# Substitutions in a minibinder against a fungal Cyanovirin-N domain protein

The target is a Cyanovirin-N domain-containing protein from an unclassified Pseudogymnoascus, and the sequence shown may be just one domain of it.

Target sequence: MHFTGTALSLLLALPLPLANPCASGEIGIGYTVFTSIGTGPGGPGPTHVDSTIFADNCDTLDNAADRSNFCTASWSDGYGASCYENDALSVLVPGQLYFPCYKPSGNGLCGNFLFGHAQVFFCCQKLG

The binder is a 63-residue minibinder with three helices.

Starting design: NRLAERLRMAVDNLAEKPGSEEEAIEFMKKFVREDLPDDTPEARKVKDKIMRILDEWKKEVQQ

The site on the target includes the strand residues Ser82, Tyr84, Asp87, Leu89, Ser90, Leu97, Phe99 to Tyr102 and Gln125, and the loop residues Glu85, Lys103 to Ser105, Leu127 and Gly128. Each candidate carries substitutions in the binder and is compared with the running best, initially the starting design. All structures and outcomes here are computed, and none has been checked by experiment.

1. What do Asn13Trp and Lys17Tyr do together in helix 1? They are predicted to weaken binding greatly. In the starting design, Asn13 hydrogen-bonds to the target's Asp87 and Lys103, while Lys17 forms a salt bridge with Asp87 and a hydrogen bond to the Glu85 backbone. The candidate cannot be placed reliably on the target. Bulky rings may disrupt this polar network, though neither substitution can be singled out.

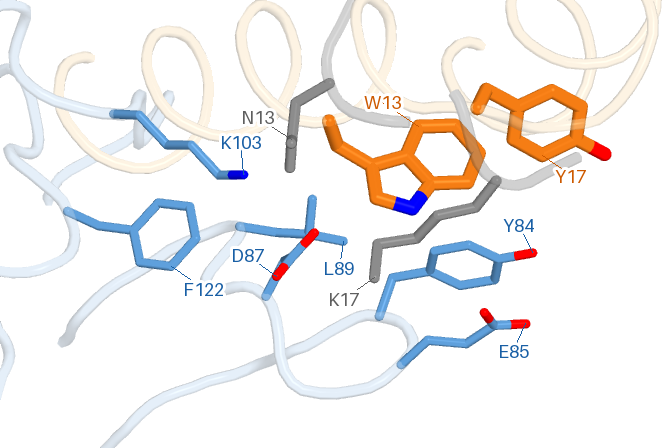
Asn13Trp and Lys17Tyr, laid onto the earlier design's pose near Glu85, Asp87 and Lys103, with old side chains gray, new ones orange and target residues blue. Here and below, any dashes link polar atoms that lie close in one sampled model; the text counts only contacts that most of the models share.

2. How does Leu36Tyr fare in the loop after helix 2? It ranks lower. Leu36 nestles against the target's Phe99 and Leu127, and with tyrosine the predicted arrangement becomes uncertain. A longer, stiffer side chain with a polar tip may fit poorly between these nonpolar partners.

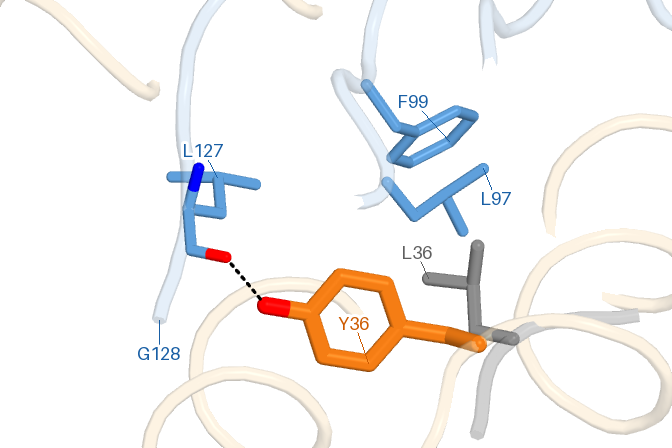
Leu36Tyr beside the target's Leu97, Phe99 and Leu127.

3. What happens when Leu36Tyr is paired with Pro37Leu? The pair is computed to be highly unfavorable. Both original residues touch the target's Leu127, and no dependable model of the new complex emerges. The drop exceeds that for Leu36Tyr alone, which suggests an added cost from leucine at 37, perhaps because proline helps shape the loop.

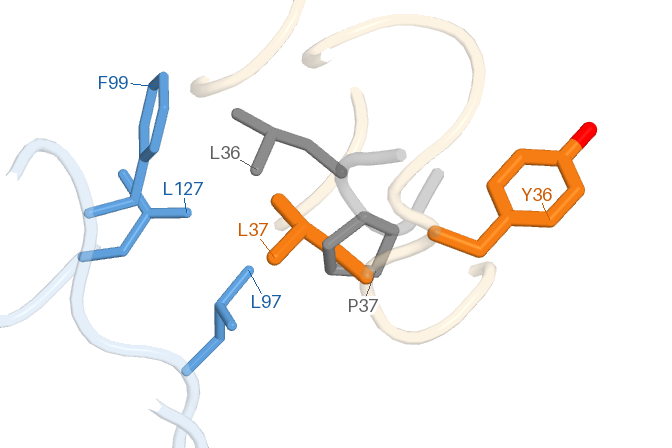
Leu36Tyr and Pro37Leu with the target's Leu97, Phe99 and Leu127.

4. What is the effect of Leu3Asp with Lys17Tyr, at opposite ends of helix 1? They are expected to reduce affinity. Leu3 only grazes the target, whereas Asp3 hydrogen-bonds to its Gln125. Tyr17 lies against the target's Tyr84, Glu85 and Asp87 and hydrogen-bonds to Asp87, but lysine's salt bridge and its bond to the Glu85 backbone are gone. Losing a positive charge beside acidic residues may outweigh the gains, although Asp3 could contribute too.

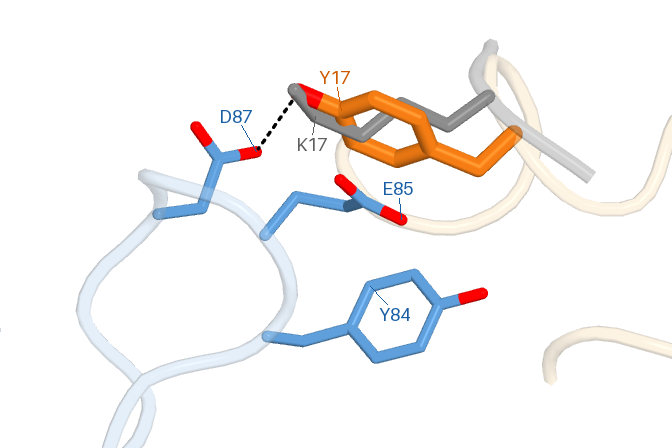
Lys17Tyr near the target's Tyr84, Glu85 and Asp87.

5. How do Lys17Phe and Pro18His in helix 1 combine with Phe31Leu in helix 2? The combination is predicted to diminish binding. Phe17 rests on the target's Tyr84 and Glu85 without lysine's polar bonds, and neither residue at 18 makes a lasting contact. Phe31 spans the target's Ser82, Leu89, Ser90 and Phe99, but Leu31 reaches only Leu89. The binder's Leu7 also loses touch with Phe99, as do Leu14 and Phe27 with Leu89, so both thinner packing and lost charge may matter.

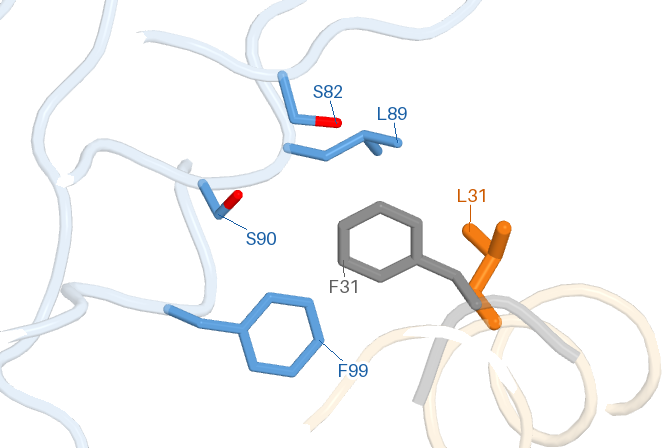
Phe31Leu among the target's Ser82, Leu89, Ser90 and Phe99.

6. Where do Phe27Tyr, Phe31Arg and Val32Ile, all in helix 2, leave the design? It ranks far lower, with no trustworthy placement on the target. The original residues together cover the target's Tyr84, Leu89 and Phe99. Burying arginine's charge against this largely nonpolar surface is a plausible cost, but the three effects cannot be separated.

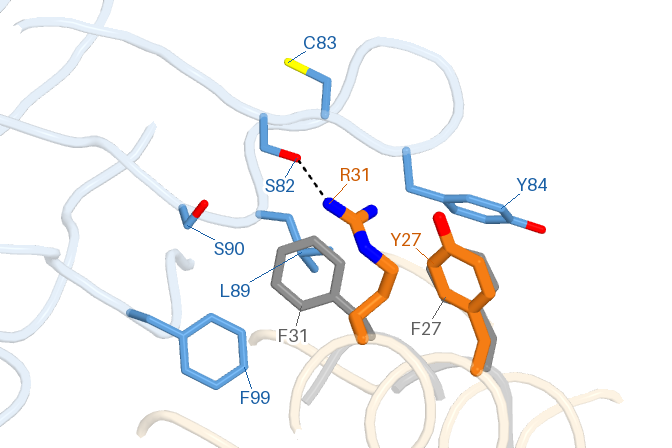
Phe31Arg and Phe27Tyr near the target's Ser82, Tyr84, Leu89 and Phe99.

7. What does Arg6Phe do in helix 1? It is predicted to weaken binding sharply. Arg6 forms a salt bridge with the target's Glu26, hydrogen-bonds to Tyr102 and lies along Pro100, Tyr102 and Gln125. With phenylalanine the binding geometry is unresolved. One possibility is that a broad, rigid ring cannot fit where a flexible chain can bend.

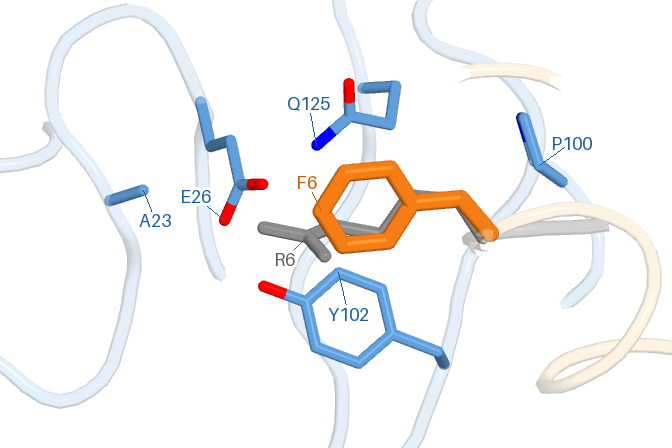
Arg6Phe beside the target's Glu26, Pro100, Tyr102 and Gln125.

8. What follows from Arg2Phe and Leu7Val in helix 1, with Val46His in helix 3? The set is expected to reduce affinity substantially. In the running best, Arg2 pairs with the target's Glu26, Leu7 sits on Phe99 and Pro100, and Val46 meets Leu127 and Gly128. The new complex is too uncertain to interpret. A shorter side chain at 7 or a polar one at 46 could each spoil nonpolar packing, and Phe2 may also play a part.

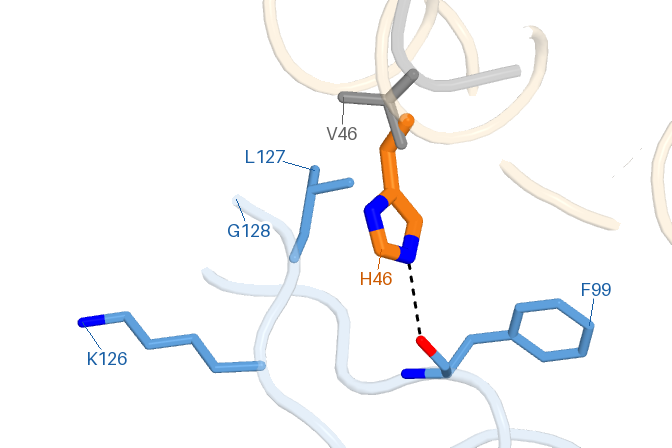
Val46His near the target's Phe99, Leu127 and Gly128.

9. How does the binder respond to Asn13Tyr, Phe27Tyr and Phe31Met, across helices 1 and 2? These are computed to be very unfavorable, and no clear bound arrangement is found. They replace the asparagine that bonds to the target's Asp87 and Lys103, along with both phenylalanines over its Leu89. A large ring at 13 and tyrosine at 27 each recur from earlier low-ranking candidates, making them suspects without isolating either.

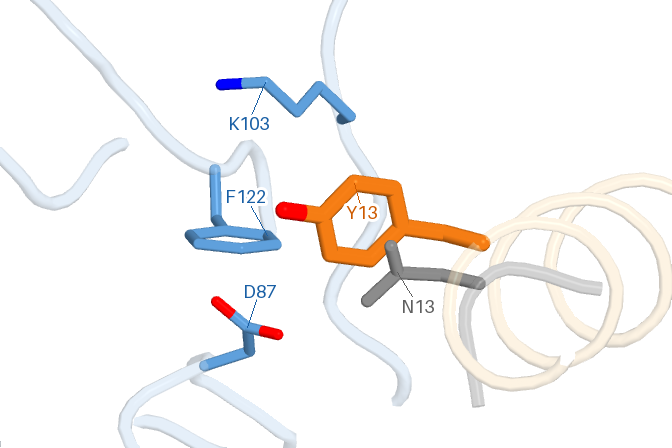
Asn13Tyr near the target's Asp87, Lys103 and Phe122.

10. What difference does Ala10Gln make in the middle of helix 1? It ranks about level with the running best. Ala10 only brushes the target, while Gln10 fits against its Leu89, Pro100 and Cys101 and hydrogen-bonds to the backbone of Leu89 and Cys101. The cost of stripping water from the amide may cancel these gains. Alanine stays.

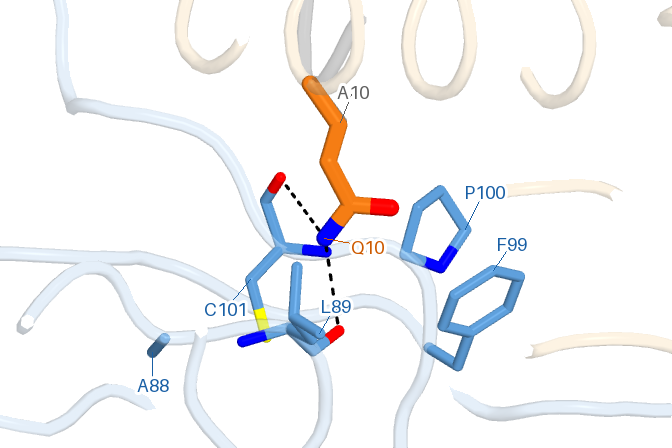
Ala10Gln with the target's Leu89, Pro100 and Cys101.

11. What comes of Arg6Gly in helix 1 with Val46Met in helix 3? The pair is predicted to strengthen binding, and both substitutions are carried forward. Gly6 gives up arginine's bonds to the target's Glu26 and Tyr102 and makes only glancing contact. Met46 keeps the target's Leu127 but not Gly128, and the backbone of the binder's Arg2 gains a hydrogen bond to Gln125. Glycine may let helix 1 settle closer, which would fit the result with Phe6, but Met46 could equally be responsible.

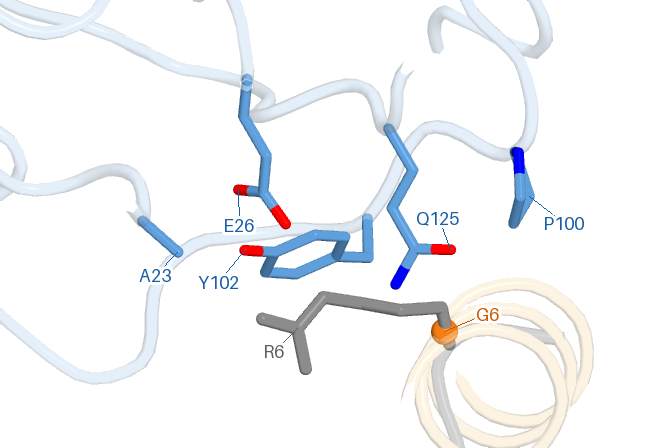
Arg6Gly beside the target's Glu26, Pro100, Tyr102 and Gln125.

12. How do Asn13Trp, Met28Val and Ile50Val, one in each helix, perform? They are predicted to diminish binding severely, leaving the binder's position in doubt. In the running best, Asn13 leans on the target's Lys103, and Met28 and Ile50 both reach its Phe99. The shorter valines may fall short of that ring, while tryptophan may crowd Lys103.

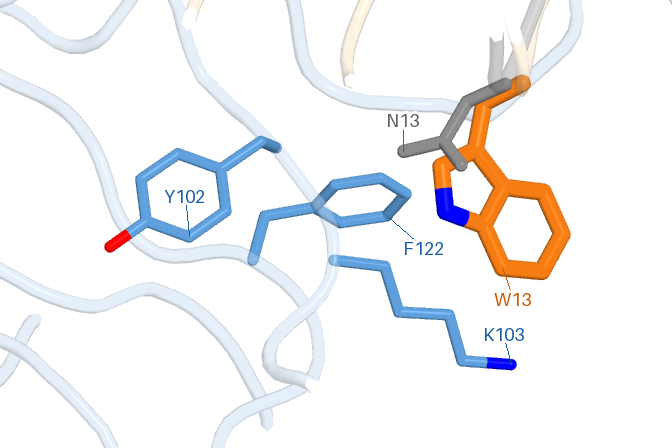
Asn13Trp near the target's Tyr102, Lys103 and Phe122.

13. What about Arg2His in helix 1 with Pro37Ile in the loop? This candidate ranks lower. His2 keeps the backbone bond to the target's Gln125 and adds packing and another hydrogen bond there, but loses the salt bridge with Glu26. Ile37, like the proline in this running best, scarcely meets the target, and the binder's Leu36 picks up the target's Leu97. These contacts do not clearly explain the decline.

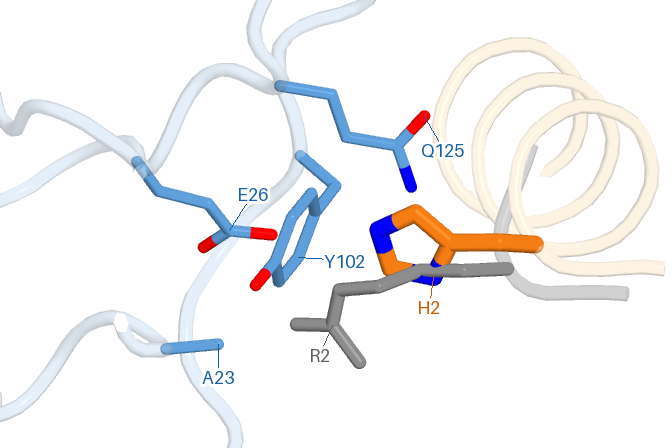
Arg2His with the target's Glu26, Tyr102 and Gln125.

14. What results from Gly6Asp in helix 1 together with Pro37Leu in the loop? They are expected to reduce affinity markedly, and the complex cannot be modelled with confidence. Both original residues touch the target only lightly. Aspartate would add bulk and a negative charge near the target's Glu26, while losing proline may alter the loop. Either could be the cause.

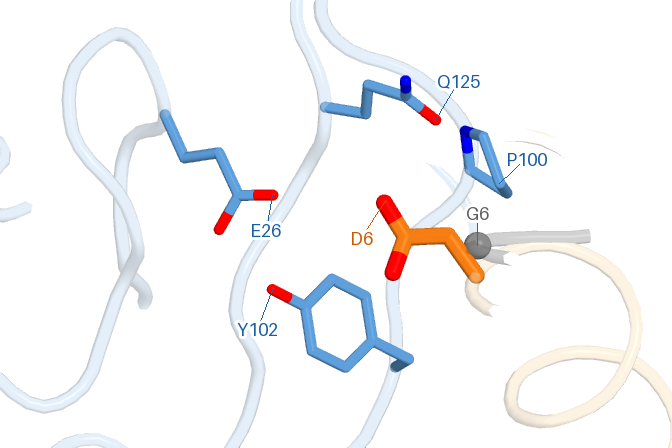
Gly6Asp near the target's Glu26, Pro100, Tyr102 and Gln125.

15. How does Phe31Tyr fare on its own in helix 2? It is expected to enhance affinity and joins the running best. The ring still rests on the target's Leu89 and Phe99, and tyrosine now hydrogen-bonds to Ser82 and Ser90, which phenylalanine merely touches. Tyrosine appears to suit both the nonpolar floor and the polar rim of this spot, a combination that leucine, methionine and arginine lack.

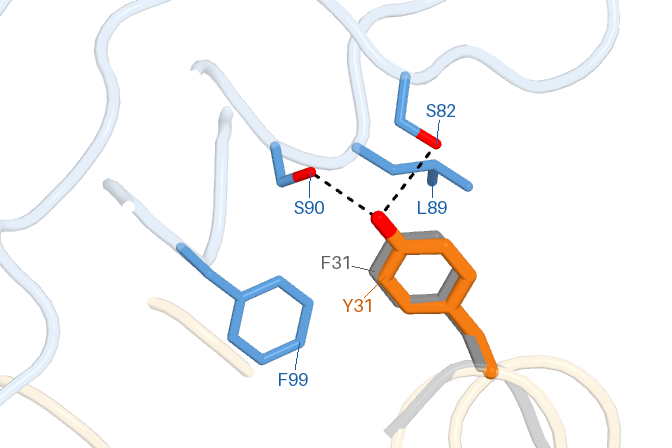
Phe31Tyr among the target's Ser82, Leu89, Ser90 and Phe99.

16. What do Arg2Lys, Met9Arg and Pro18Met do along helix 1? Together they are predicted to boost binding greatly, and all three are kept. Lys2 retains the backbone bond to the target's Gln125 but drops arginine's bonds to Glu26 and Tyr102. Arg9 lies on the target's Tyr102, as methionine does, and adds hydrogen bonds to Ser105 and the Lys103 backbone. The binder's Asn13 also gains a bond to that backbone, and Met18 reaches the target's Tyr84, where proline has no stable contact. The wider grip probably helps, though no single substitution can take the credit.

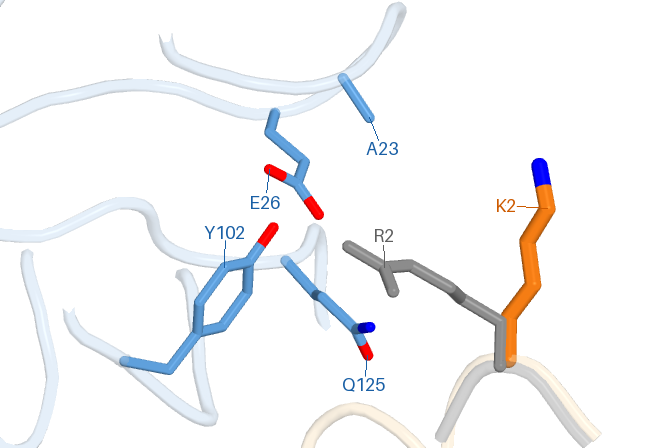
Arg2Lys with the target's Glu26, Tyr102 and Gln125.

17. What is the outcome of Arg9Leu and Ala10Ile in helix 1, with Tyr31Met in helix 2? The set is computed to be strongly unfavorable. Leu9 stays on the target's Tyr102 and Met31 on Leu89 and Phe99, but the hydrogen bonds to Lys103, Ser105, Ser82 and Ser90 disappear. The binder's Asn13 also leaves Lys103 for Asp87. New packing by Ile10 on the target's Leu89 and Pro37 on its Leu127 does not appear to make up for these polar losses.

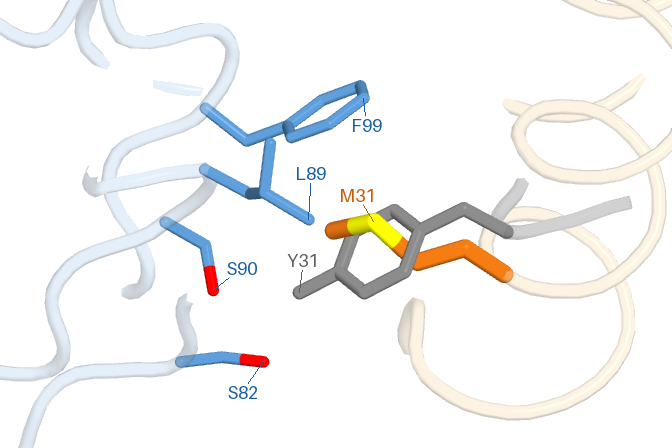
Tyr31Met among the target's Ser82, Leu89, Ser90 and Phe99.

18. How does Leu14Phe in helix 1 compare? It is predicted to leave binding about the same, so leucine is retained. Phe14 preserves the packing on the target's Tyr84 and Leu89 and extends to Asp87, and the binder's Met28 now touches Leu89. The binder's Asn13 trades its bond to the Lys103 backbone for bonds to Asp87 and the Lys103 side chain. The position seems to accept either nonpolar residue.

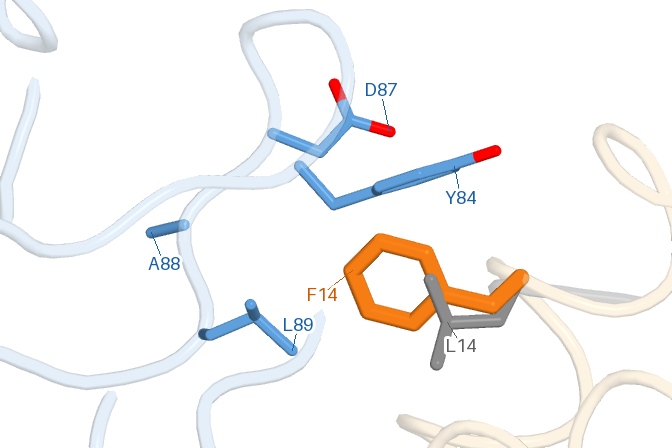
Leu14Phe beside the target's Tyr84, Asp87 and Leu89.

The best design overall is candidate 16, which carries Arg2Lys, Arg6Gly, Met9Arg, Pro18Met, Phe31Tyr and Val46Met. It ranks far higher than the starting design, and its interface is predicted with confidence.

Final design: NKLAEGLRRAVDNLAEKMGSEEEAIEFMKKYVREDLPDDTPEARKMKDKIMRILDEWKKEVQQ

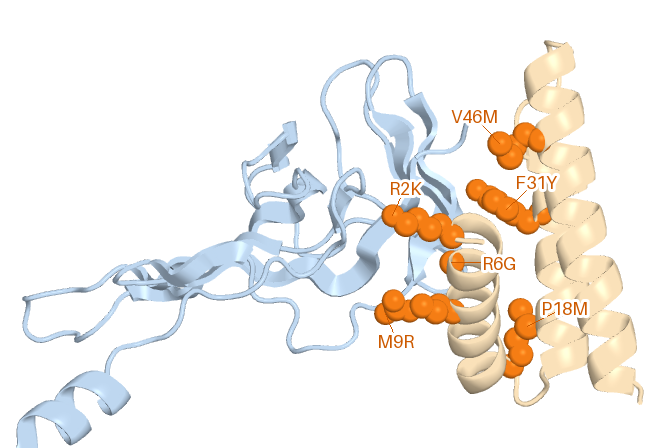
The whole final complex, with the target pale blue, the binder pale orange and the side chains that differ from the start as orange spheres.

The predictions favor a binder with a nonpolar center and well-placed polar groups around it. Binder residues Leu7, Met28, Val32, Leu36 and Ile50 surround the target's Phe99, while Leu36 and Met46 cover its Leu127. Leu14 and Phe27 cover the target's Tyr84 and Leu89, with Met18 adding to the packing on Tyr84. The clearest single gain is tyrosine at 31, which combines ring packing with hydrogen bonds to the target's Ser82 and Ser90.

Along helix 1, the favored designs have lysine at 17 for the target's Glu85 and Asp87, a small polar residue at 13 beside its Lys103, and a long hydrogen-bond donor at 9 reaching Lys103 and Ser105. Glycine at 6 accompanies a backbone bond from position 2 to the target's Gln125, and salt bridges to Glu26 appear dispensable. Extra contact from Gln10 or Phe14 brings no predicted gain.

The predictions most directly disfavor phenylalanine at 6 and tyrosine at 36. With less certainty, because these come only in combinations, they also argue against aromatic rings at 13 or 17, aspartate at 6, tyrosine at 27, non-aromatic residues at 31, replacing Pro37, and shortening the side chains around the target's Phe99.